# A minibinder against a PadR-family regulator

We began with a 69-residue minibinder that laid its second and third helices against the target, a transcription regulator PadR N-terminal domain-containing protein. Every structure and outcome here was computed, not measured.

The target: MCESSSMLELAILGFLADGPLHGYQLRHRIAHLSGHARPVSDGSLYPAISRLVRAGLLDRRTEPGSSAAQRQTLSLTDAGRSELLRRLRDANGLDISDSTRYFTILAFLSHLPDTADQHAVLRRRLEFLEQPRSFFYDGDRPLGAEDTADPYRRGMLTIARATSHAERSWLREVLA

The starting binder: MTQVEISIKNLKEILKELEEEGLPESASDVREVISHLENNPDMPDEDALELYEDFLPFLIEVIEFEKEQ

Modelled complex:
Amino acid sequence: MCESSSMLELAILGFLADGPLHGYQLRHRIAHLSGHARPVSDGSLYPAISRLVRAGLLDRRTEPGSSAAQRQTLSLTDAGRSELLRRLRDANGLDISDSTRYFTILAFLSHLPDTADQHAVLRRRLEFLEQPRSFFYDGDRPLGAEDTADPYRRGMLTIARATSHAERSWLREVLA
Amino acid sequence: MTQVEISIKNLKEILKELEEEGLPESASDVREVISHLENNPDMPDEDALELYEDFLPFLIEVIEFEKEQ
Repeated sequence: MCESSSMLELAILGFLADGPLHGYQLRHRIAHLSGHARPVSDGSLYPAISRLVRAGLLDRRTEPGSSAAQRQTLSLTDAGRSELLRRLRDANGLDISDSTRYFTILAFLSHLPDTADQHAVLRRRLEFLEQPRSFFYDGDRPLGAEDTADPYRRGMLTIARATSHAERSWLREVLA
Repeated sequence: MTQVEISIKNLKEILKELEEEGLPESASDVREVISHLENNPDMPDEDALELYEDFLPFLIEVIEFEKEQ
């Protein structure tokens, strides 16, 4: 999916903002952020790294030593840091409404130096969560678990409500 | 042959070796680069060569860590 590639780039920039990494270290961190499934296969990690290097957002250096010790160190350039901050600050649309994309942004949100900018993103998410919505509708009316006889759809709606409640509670506390 | 085609041929040979050695994570990374090249058959030769040559040190790292697992 196209959106996974853009979040893959965000995660690469975000992890490298904490300091330089070897390629395998970055690969490992990306895999774990994605929920323990597998190495990044749907976005192709190495082509994404290559694109970011070509764009001047990453620097790639081969460490000196014997041929057996040839390693690549990846680091964020000044332009790469600026791009990370811009993507975090400008998060909107699906970045806010799609939970997978939002959680990727949340994982790196603290890199924004201004707490007001961090909170602006959190307010966009809170505003989204406060709108009445469902996966299922009767006309324009969003259905809740109490409106749904199907046991798996009811479970889906029950989980979504509990998750939204927990996240809204946390967001209100942080934003207070 | 274009550099895209040469790089795909070489990567498929590497892939076969990785599969025979039982290195599925390394093989997956190679398959991703093969797929990328197949989806970009008109990539200029200079870019395709650069991608291929720069991928190899990354792949060696992945192989080394997978063998340690």

Along the binder's helix 2, Glu25 and Asp29 formed salt bridges with target Arg27. Along helix 3, Leu51, Phe55 and Phe58 gathered around target Tyr46, while Glu61 hydrogen-bonded to the target's backbone. Each step mutated the best binder so far, which we'll call the reference, and was judged against it.

## Step 1: p.Glu50Asp and p.Asp54Gly

With p.Glu50Asp and p.Asp54Gly, the predicted grip was tighter than before. On helix 3, the shorter acid at 50 switched its salt bridge from target Arg54 to Arg60, formerly the partner of binder Asp54. Gly54 kept the backbone hydrogen bonds to target Tyr46 and Gln72. Neither mutation could be credited alone, and both entered the reference.

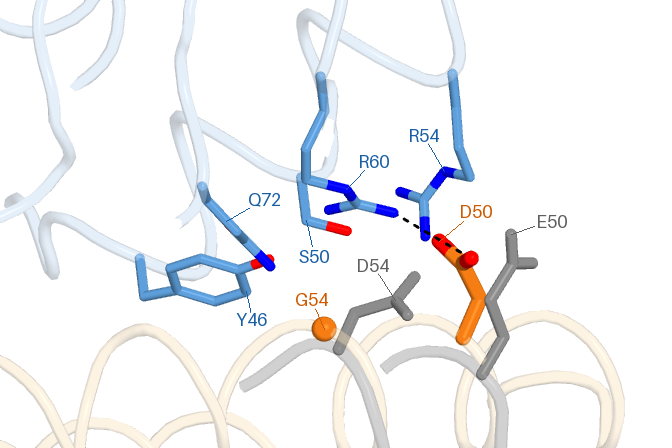
p.Glu50Asp and p.Asp54Gly near target Tyr46, Arg54, Arg60 and Gln72, with old side chains gray, new ones orange and target residues blue. Each close-up shows one of several predicted models, with close polar atoms joined by dashes; only those that persist from model to model count as bonds in the text.

## Step 2: p.Asp50Asn

Our summary for p.Asp50Asn: a large predicted setback. Binder Asp50 had paired with target Arg60, and with asparagine the binder could not be placed reliably. Perhaps the amide gave up the charge without offering much nonpolar surface in return.

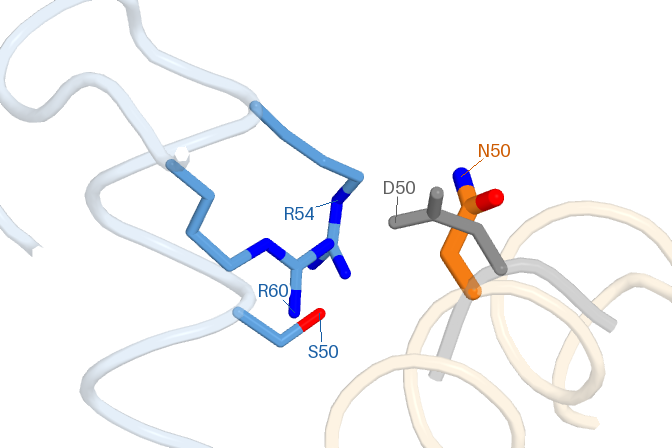
p.Asp50Asn beside target Ser50, Arg54 and Arg60.

## Step 3: p.Leu51Tyr and p.Gly54Ala

When p.Leu51Tyr and p.Gly54Ala were applied, binding was predicted to weaken sharply. Both original residues had engaged target Tyr46, leucine through its side chain and glycine through its backbone. No dependable arrangement emerged, possibly because added bulk at either position crowded that tyrosine.

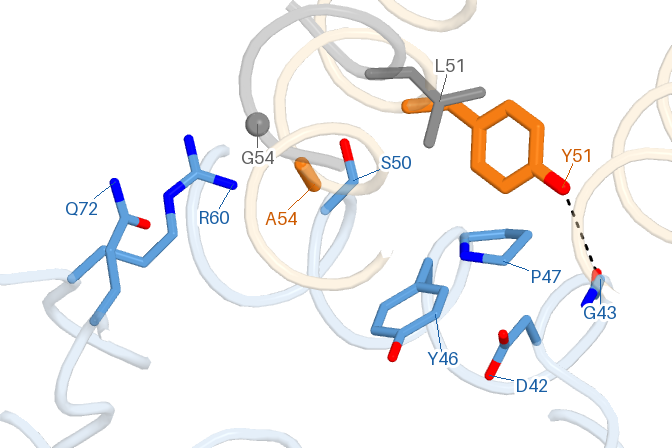
p.Leu51Tyr and p.Gly54Ala around target Tyr46, Pro47 and Gln72.

## Step 4: p.Glu25Gln and p.Leu51Trp

The modelled grip with p.Glu25Gln and p.Leu51Trp was far looser. Glutamine removed the helix 2 charge that had paired with target Arg27, and tryptophan enlarged a side chain resting on target Tyr46. Either could have been why the binder's position became uncertain.

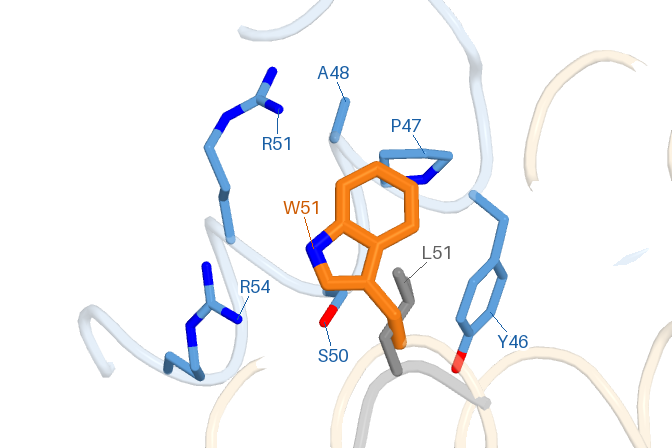
p.Leu51Trp, laid onto the earlier design's pose, near target Tyr46, Pro47 and Ser50.

## Step 5: p.Asp29Arg

In short, p.Asp29Arg was a major computed setback. Binder Asp29 had formed salt bridges with target Arg27 and Arg38, and the variant found no convincing fit. A positive charge facing those arginines was probably repelled.

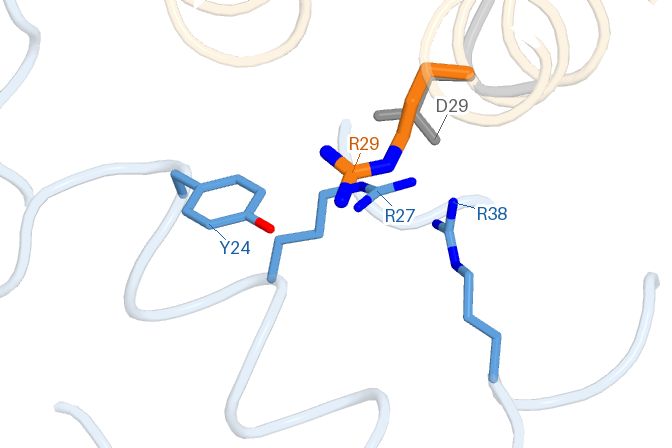
p.Asp29Arg, overlaid on the earlier pose, with target Tyr24, Arg27 and Arg38.

## Step 6: p.Gly54Trp and p.Phe55Met

Once p.Gly54Trp and p.Phe55Met went in, binding was expected to weaken greatly. The binder's Gly54 backbone and Phe55 ring had both met target Tyr46; now no trustworthy complex appeared. Tryptophan may have lacked room, or flexible methionine may have been a poor substitute for a flat ring.

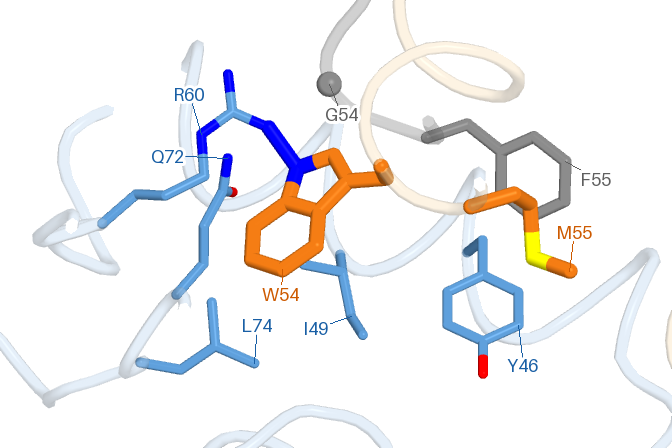
p.Gly54Trp and p.Phe55Met near target Tyr46, Ile49, Arg60 and Gln72.

## Step 7: p.Asp29Trp and p.Glu32Asn

The variant carrying p.Asp29Trp and p.Glu32Asn had a much looser predicted hold. Both helix 2 acids had paired with target Arg38, and Asp29 also with target Arg27. Without them the docking was unresolved, suggesting that this basic patch favored negative charge, though the two effects could not be separated.

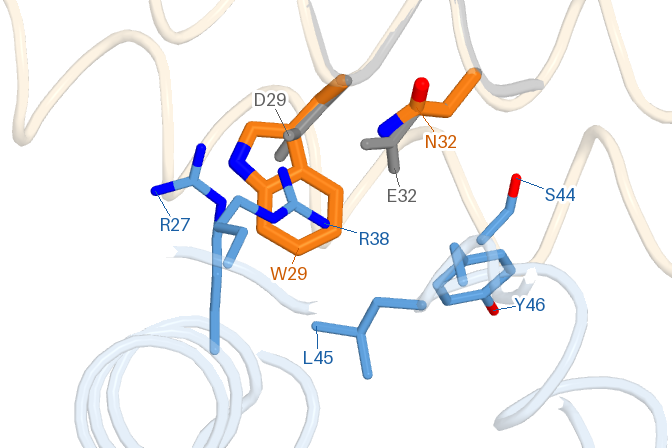
p.Asp29Trp and p.Glu32Asn, laid onto the earlier pose, near target Arg27, Arg38 and Ser44.

## Step 8: p.Glu64Ala

The computed verdict on p.Glu64Ala: a large setback. Late in helix 3, Glu64 had only grazed target Ser67 and Ala68, yet alanine left the binder without a clear placement. Those faint contacts did not explain the loss.

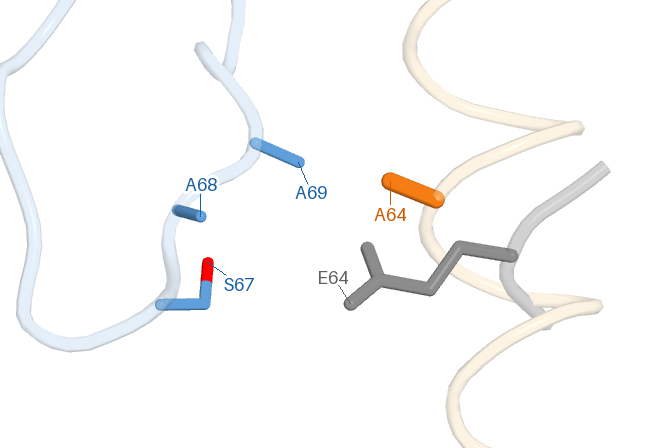
p.Glu64Ala beside target Ser67, Ala68 and Ala69.

## Step 9: p.Asp47Glu

When p.Asp47Glu was applied, binding was predicted to strengthen. On helix 3, aspartate had scarcely reached target Arg54, whereas glutamate lay against it, presumably thanks to its extra methylene. Elsewhere, binder Asp29 and Val33 picked up target Tyr46, while Glu25 and Asp50 lost their respective salt bridges to target Arg27 and Arg60. Glu47 joined the reference.

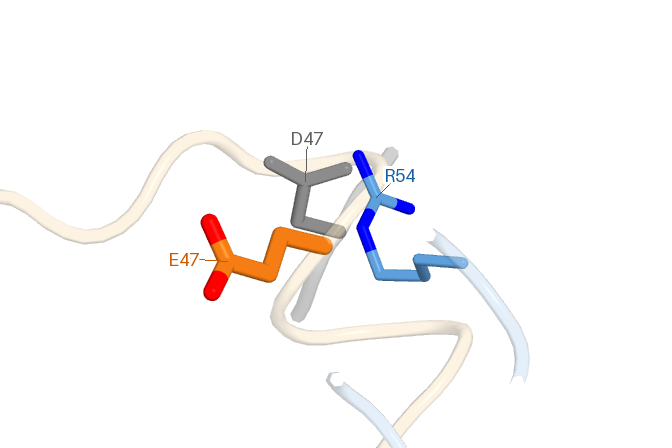
p.Asp47Glu beside target Arg54.

## Step 10: p.Asp50Ser and p.Phe65Leu

With p.Asp50Ser and p.Phe65Leu, the computed grip was far looser. In the reference, Asp50 now paired with target Arg54, and Phe65 leaned on target Tyr24. The variant had no well-defined binding mode, which could have reflected the missing charge, the missing ring or both.

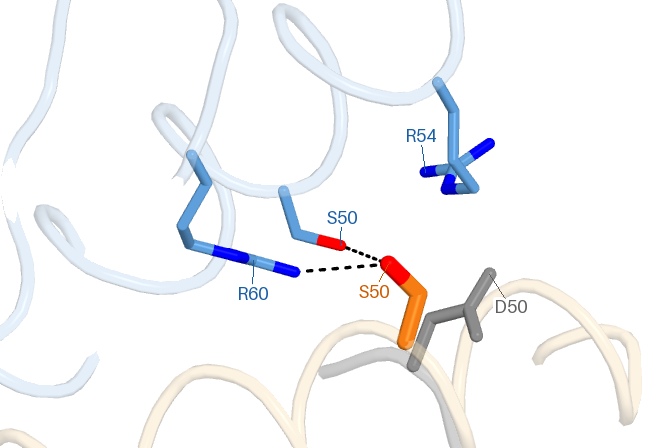
p.Asp50Ser near target Ser50, Arg54 and Arg60.

## Step 11: p.Leu51Glu and p.Val62Leu

Our summary for p.Leu51Glu and p.Val62Leu: a neutral change in predicted binding. On helix 3, Glu51 still lay against target Tyr46 and Ser50 but let go of Pro47. The longer Leu62 kept target Arg27 and added Tyr24. Gains and losses may have cancelled, and the reference stayed as it was.

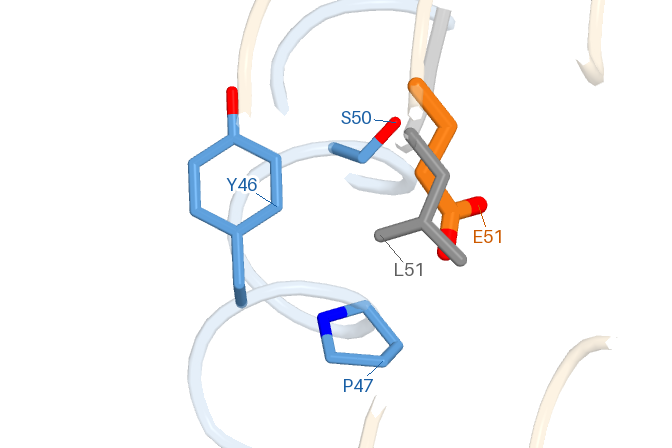
p.Leu51Glu beside target Tyr46, Pro47 and Ser50.

## Step 12: p.Ile60Asp

With p.Ile60Asp in place, binding was expected to weaken severely. The helix 3 isoleucine had only brushed target Ala69, and aspartate sat against it. Farther away, binder Glu32 lost its hydrogen bond to the backbone of target Leu45, and binder Leu51 left target Ser50. The local contact offered little explanation.

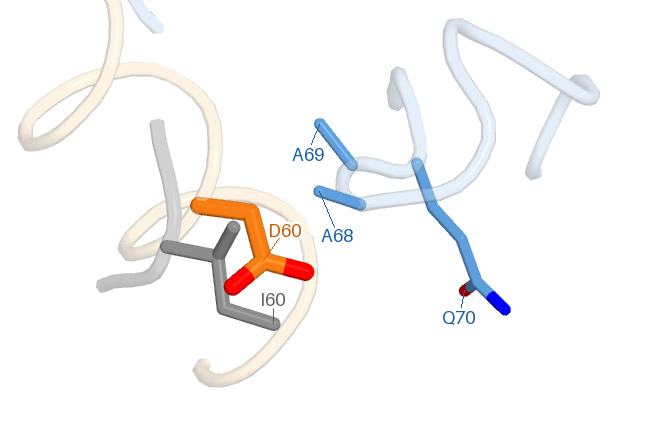
p.Ile60Asp near target Ala68, Ala69 and Gln70.

## Step 13: p.Glu32Leu

The p.Glu32Leu variant's predicted grip was much looser. From helix 2, Glu32 had rested against target Ser44 and Tyr46 and hydrogen-bonded to the backbone of Leu45. Leucine merely skimmed Ser44. Its side chain could not accept a hydrogen bond, a likely reason for the decline.

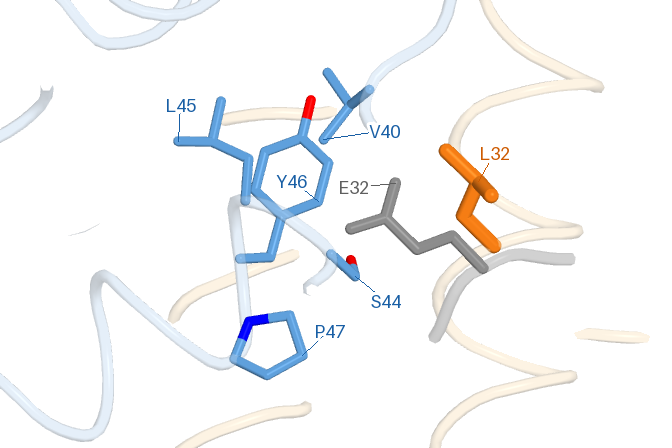
p.Glu32Leu beside target Ser44, Leu45 and Tyr46.

## Step 14: p.Glu25Ala

In brief, p.Glu25Ala was a predicted setback. Binder Glu25 had lightly touched target Tyr24 and Arg27, and alanine kept only a faint contact with Arg27. The cost may have been indirect, since its helix 2 neighbors Asp29 and Val33 both lost target Tyr46.

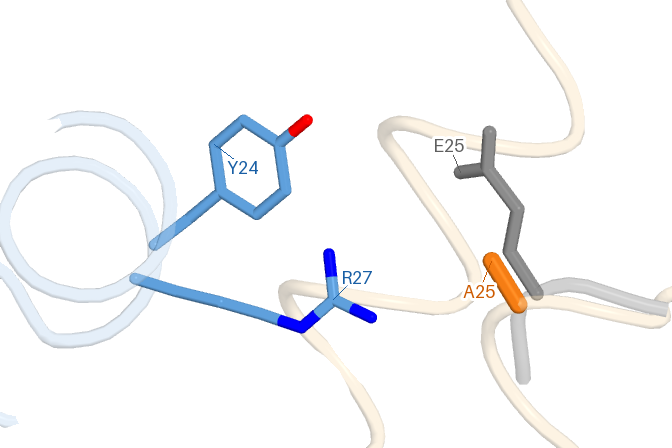
p.Glu25Ala near target Tyr24 and Arg27.

## Step 15: p.Val33Met and p.Phe65Tyr

When p.Val33Met and p.Phe65Tyr were applied, modelled binding weakened. Met33 reached target Pro47 as well as Tyr46, and Tyr65 stayed on target Tyr24. However, binder Asp29 and Glu32 lost hydrogen bonds to target Tyr46 and Leu45, respectively. That may have outweighed the added packing, whichever mutation was responsible.

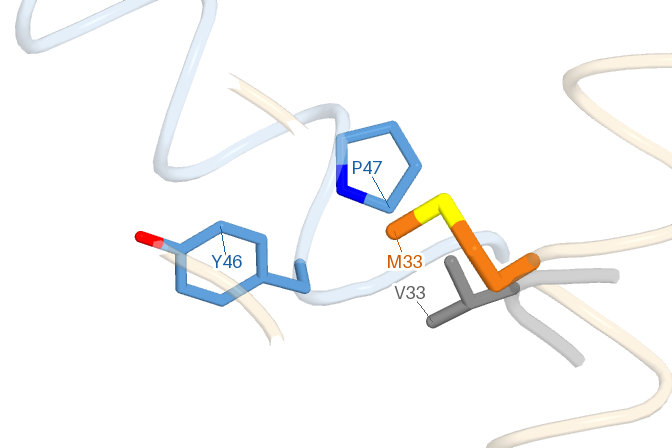
p.Val33Met beside target Tyr46 and Pro47.

## Step 16: p.Asp50Phe and p.Ile60Asp

With p.Asp50Phe and p.Ile60Asp, the predicted grip was tighter. Position 50 traded a salt bridge with target Arg54 for a ring spread across target Val53, Arg54 and Arg60, while binder Asp60 made no lasting contact. Binder Glu25 also regained its salt bridge to target Arg27.

Remember that p.Ile60Asp alone had fared far worse against this same reference, so phenylalanine appeared to deserve the credit. Arginine's long stem and flat charged tip can both accommodate an aromatic ring, which may explain the gain. Both mutations entered the reference.

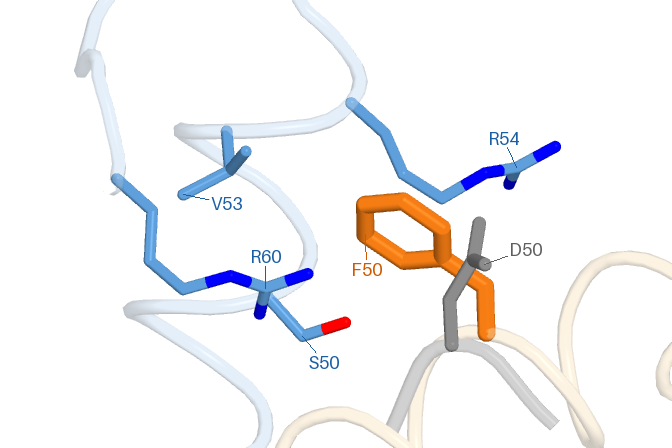
p.Asp50Phe among target Val53, Arg54 and Arg60.

## Step 17: p.Phe58Tyr

Our summary for p.Phe58Tyr: a large predicted setback. Binder Phe58 had nestled among target Gly23, Arg27 and Tyr46. Tyrosine instead lay against target Arg71 and hydrogen-bonded to its backbone. The whole binder shifted, losing contacts with target Pro47 and the Tyr24 backbone. The original niche seemingly did not tolerate an added hydroxyl.

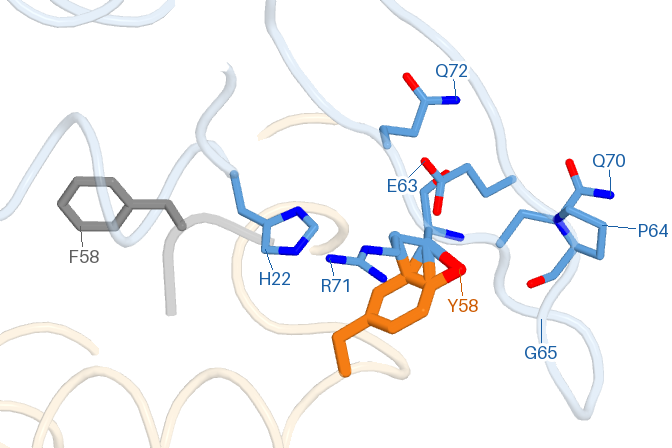
p.Phe58Tyr, with the old binder laid onto the new pose, near target His22, Arg71 and Gln72.

## Step 18: p.Leu51Asp and p.Glu61Phe

When p.Leu51Asp and p.Glu61Phe were applied, binding was predicted to weaken drastically. Leu51 had covered target Tyr46 and Pro47, and Glu61 had hydrogen-bonded to the backbone of target Gly23, Tyr24 and Gln72. The variant could not be positioned with any certainty. Phenylalanine could not replace those bonds, though the short, charged Asp51 may also have contributed.

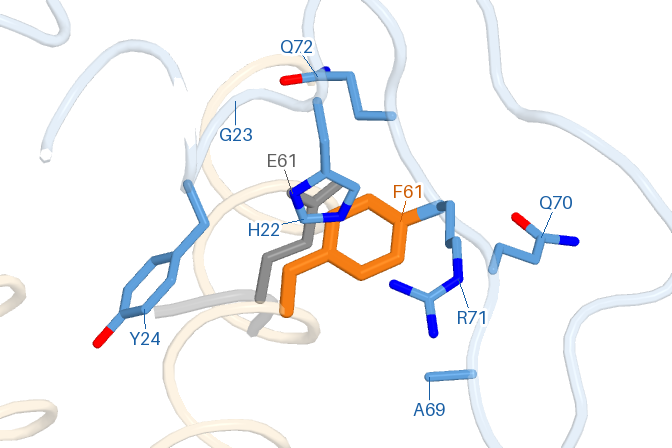
p.Glu61Phe near target Gly23, Tyr24, Arg71 and Gln72.

## The combined mutations: p.Asp47Glu, p.Glu50Phe, p.Asp54Gly and p.Ile60Asp

The step 16 variant ranked highest overall, far above the start, with a confidently predicted interface.

Its sequence: MTQVEISIKNLKEILKELEEEGLPESASDVREVISHLENNPDMPDEEALFLYEGFLPFLDEVIEFEKEQ

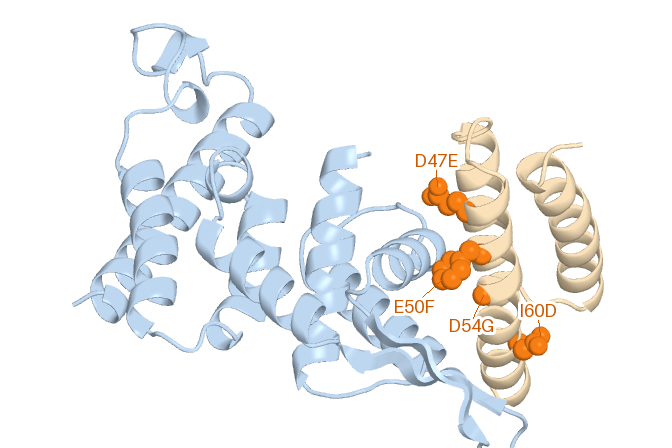
The whole final complex, with the target pale blue, the binder pale orange and side chains differing from the start as orange spheres.

So what did this target want from a binder? On helix 2, the predictions favored acids: Glu25 and Asp29 facing target Arg27, and Glu32 reaching the backbone of target Leu45. On helix 3, they favored the longer Glu47 beside target Arg54 and an aromatic Phe50 over target Val53, Arg54 and Arg60.

The best design also surrounded target Tyr46 with Leu51, Gly54, Phe55 and Phe58, and set Glu61 against the target's backbone, Glu64 against its Arg71 and Phe65 against its Tyr24. Of those binder residues, only Phe58 and Glu64 were tested alone, and position 51 tolerated glutamate alongside Leu62.

The predictions argued against a positive charge at binder position 29, leucine at 32, alanine at 25 or 64, a small neutral polar residue at 50 and a hydroxyl on the ring at 58. Less certainly, they disfavored bulky rings at 51, 54 and 61. Asp60, despite its place in the best design, was predicted to be harmful on its own.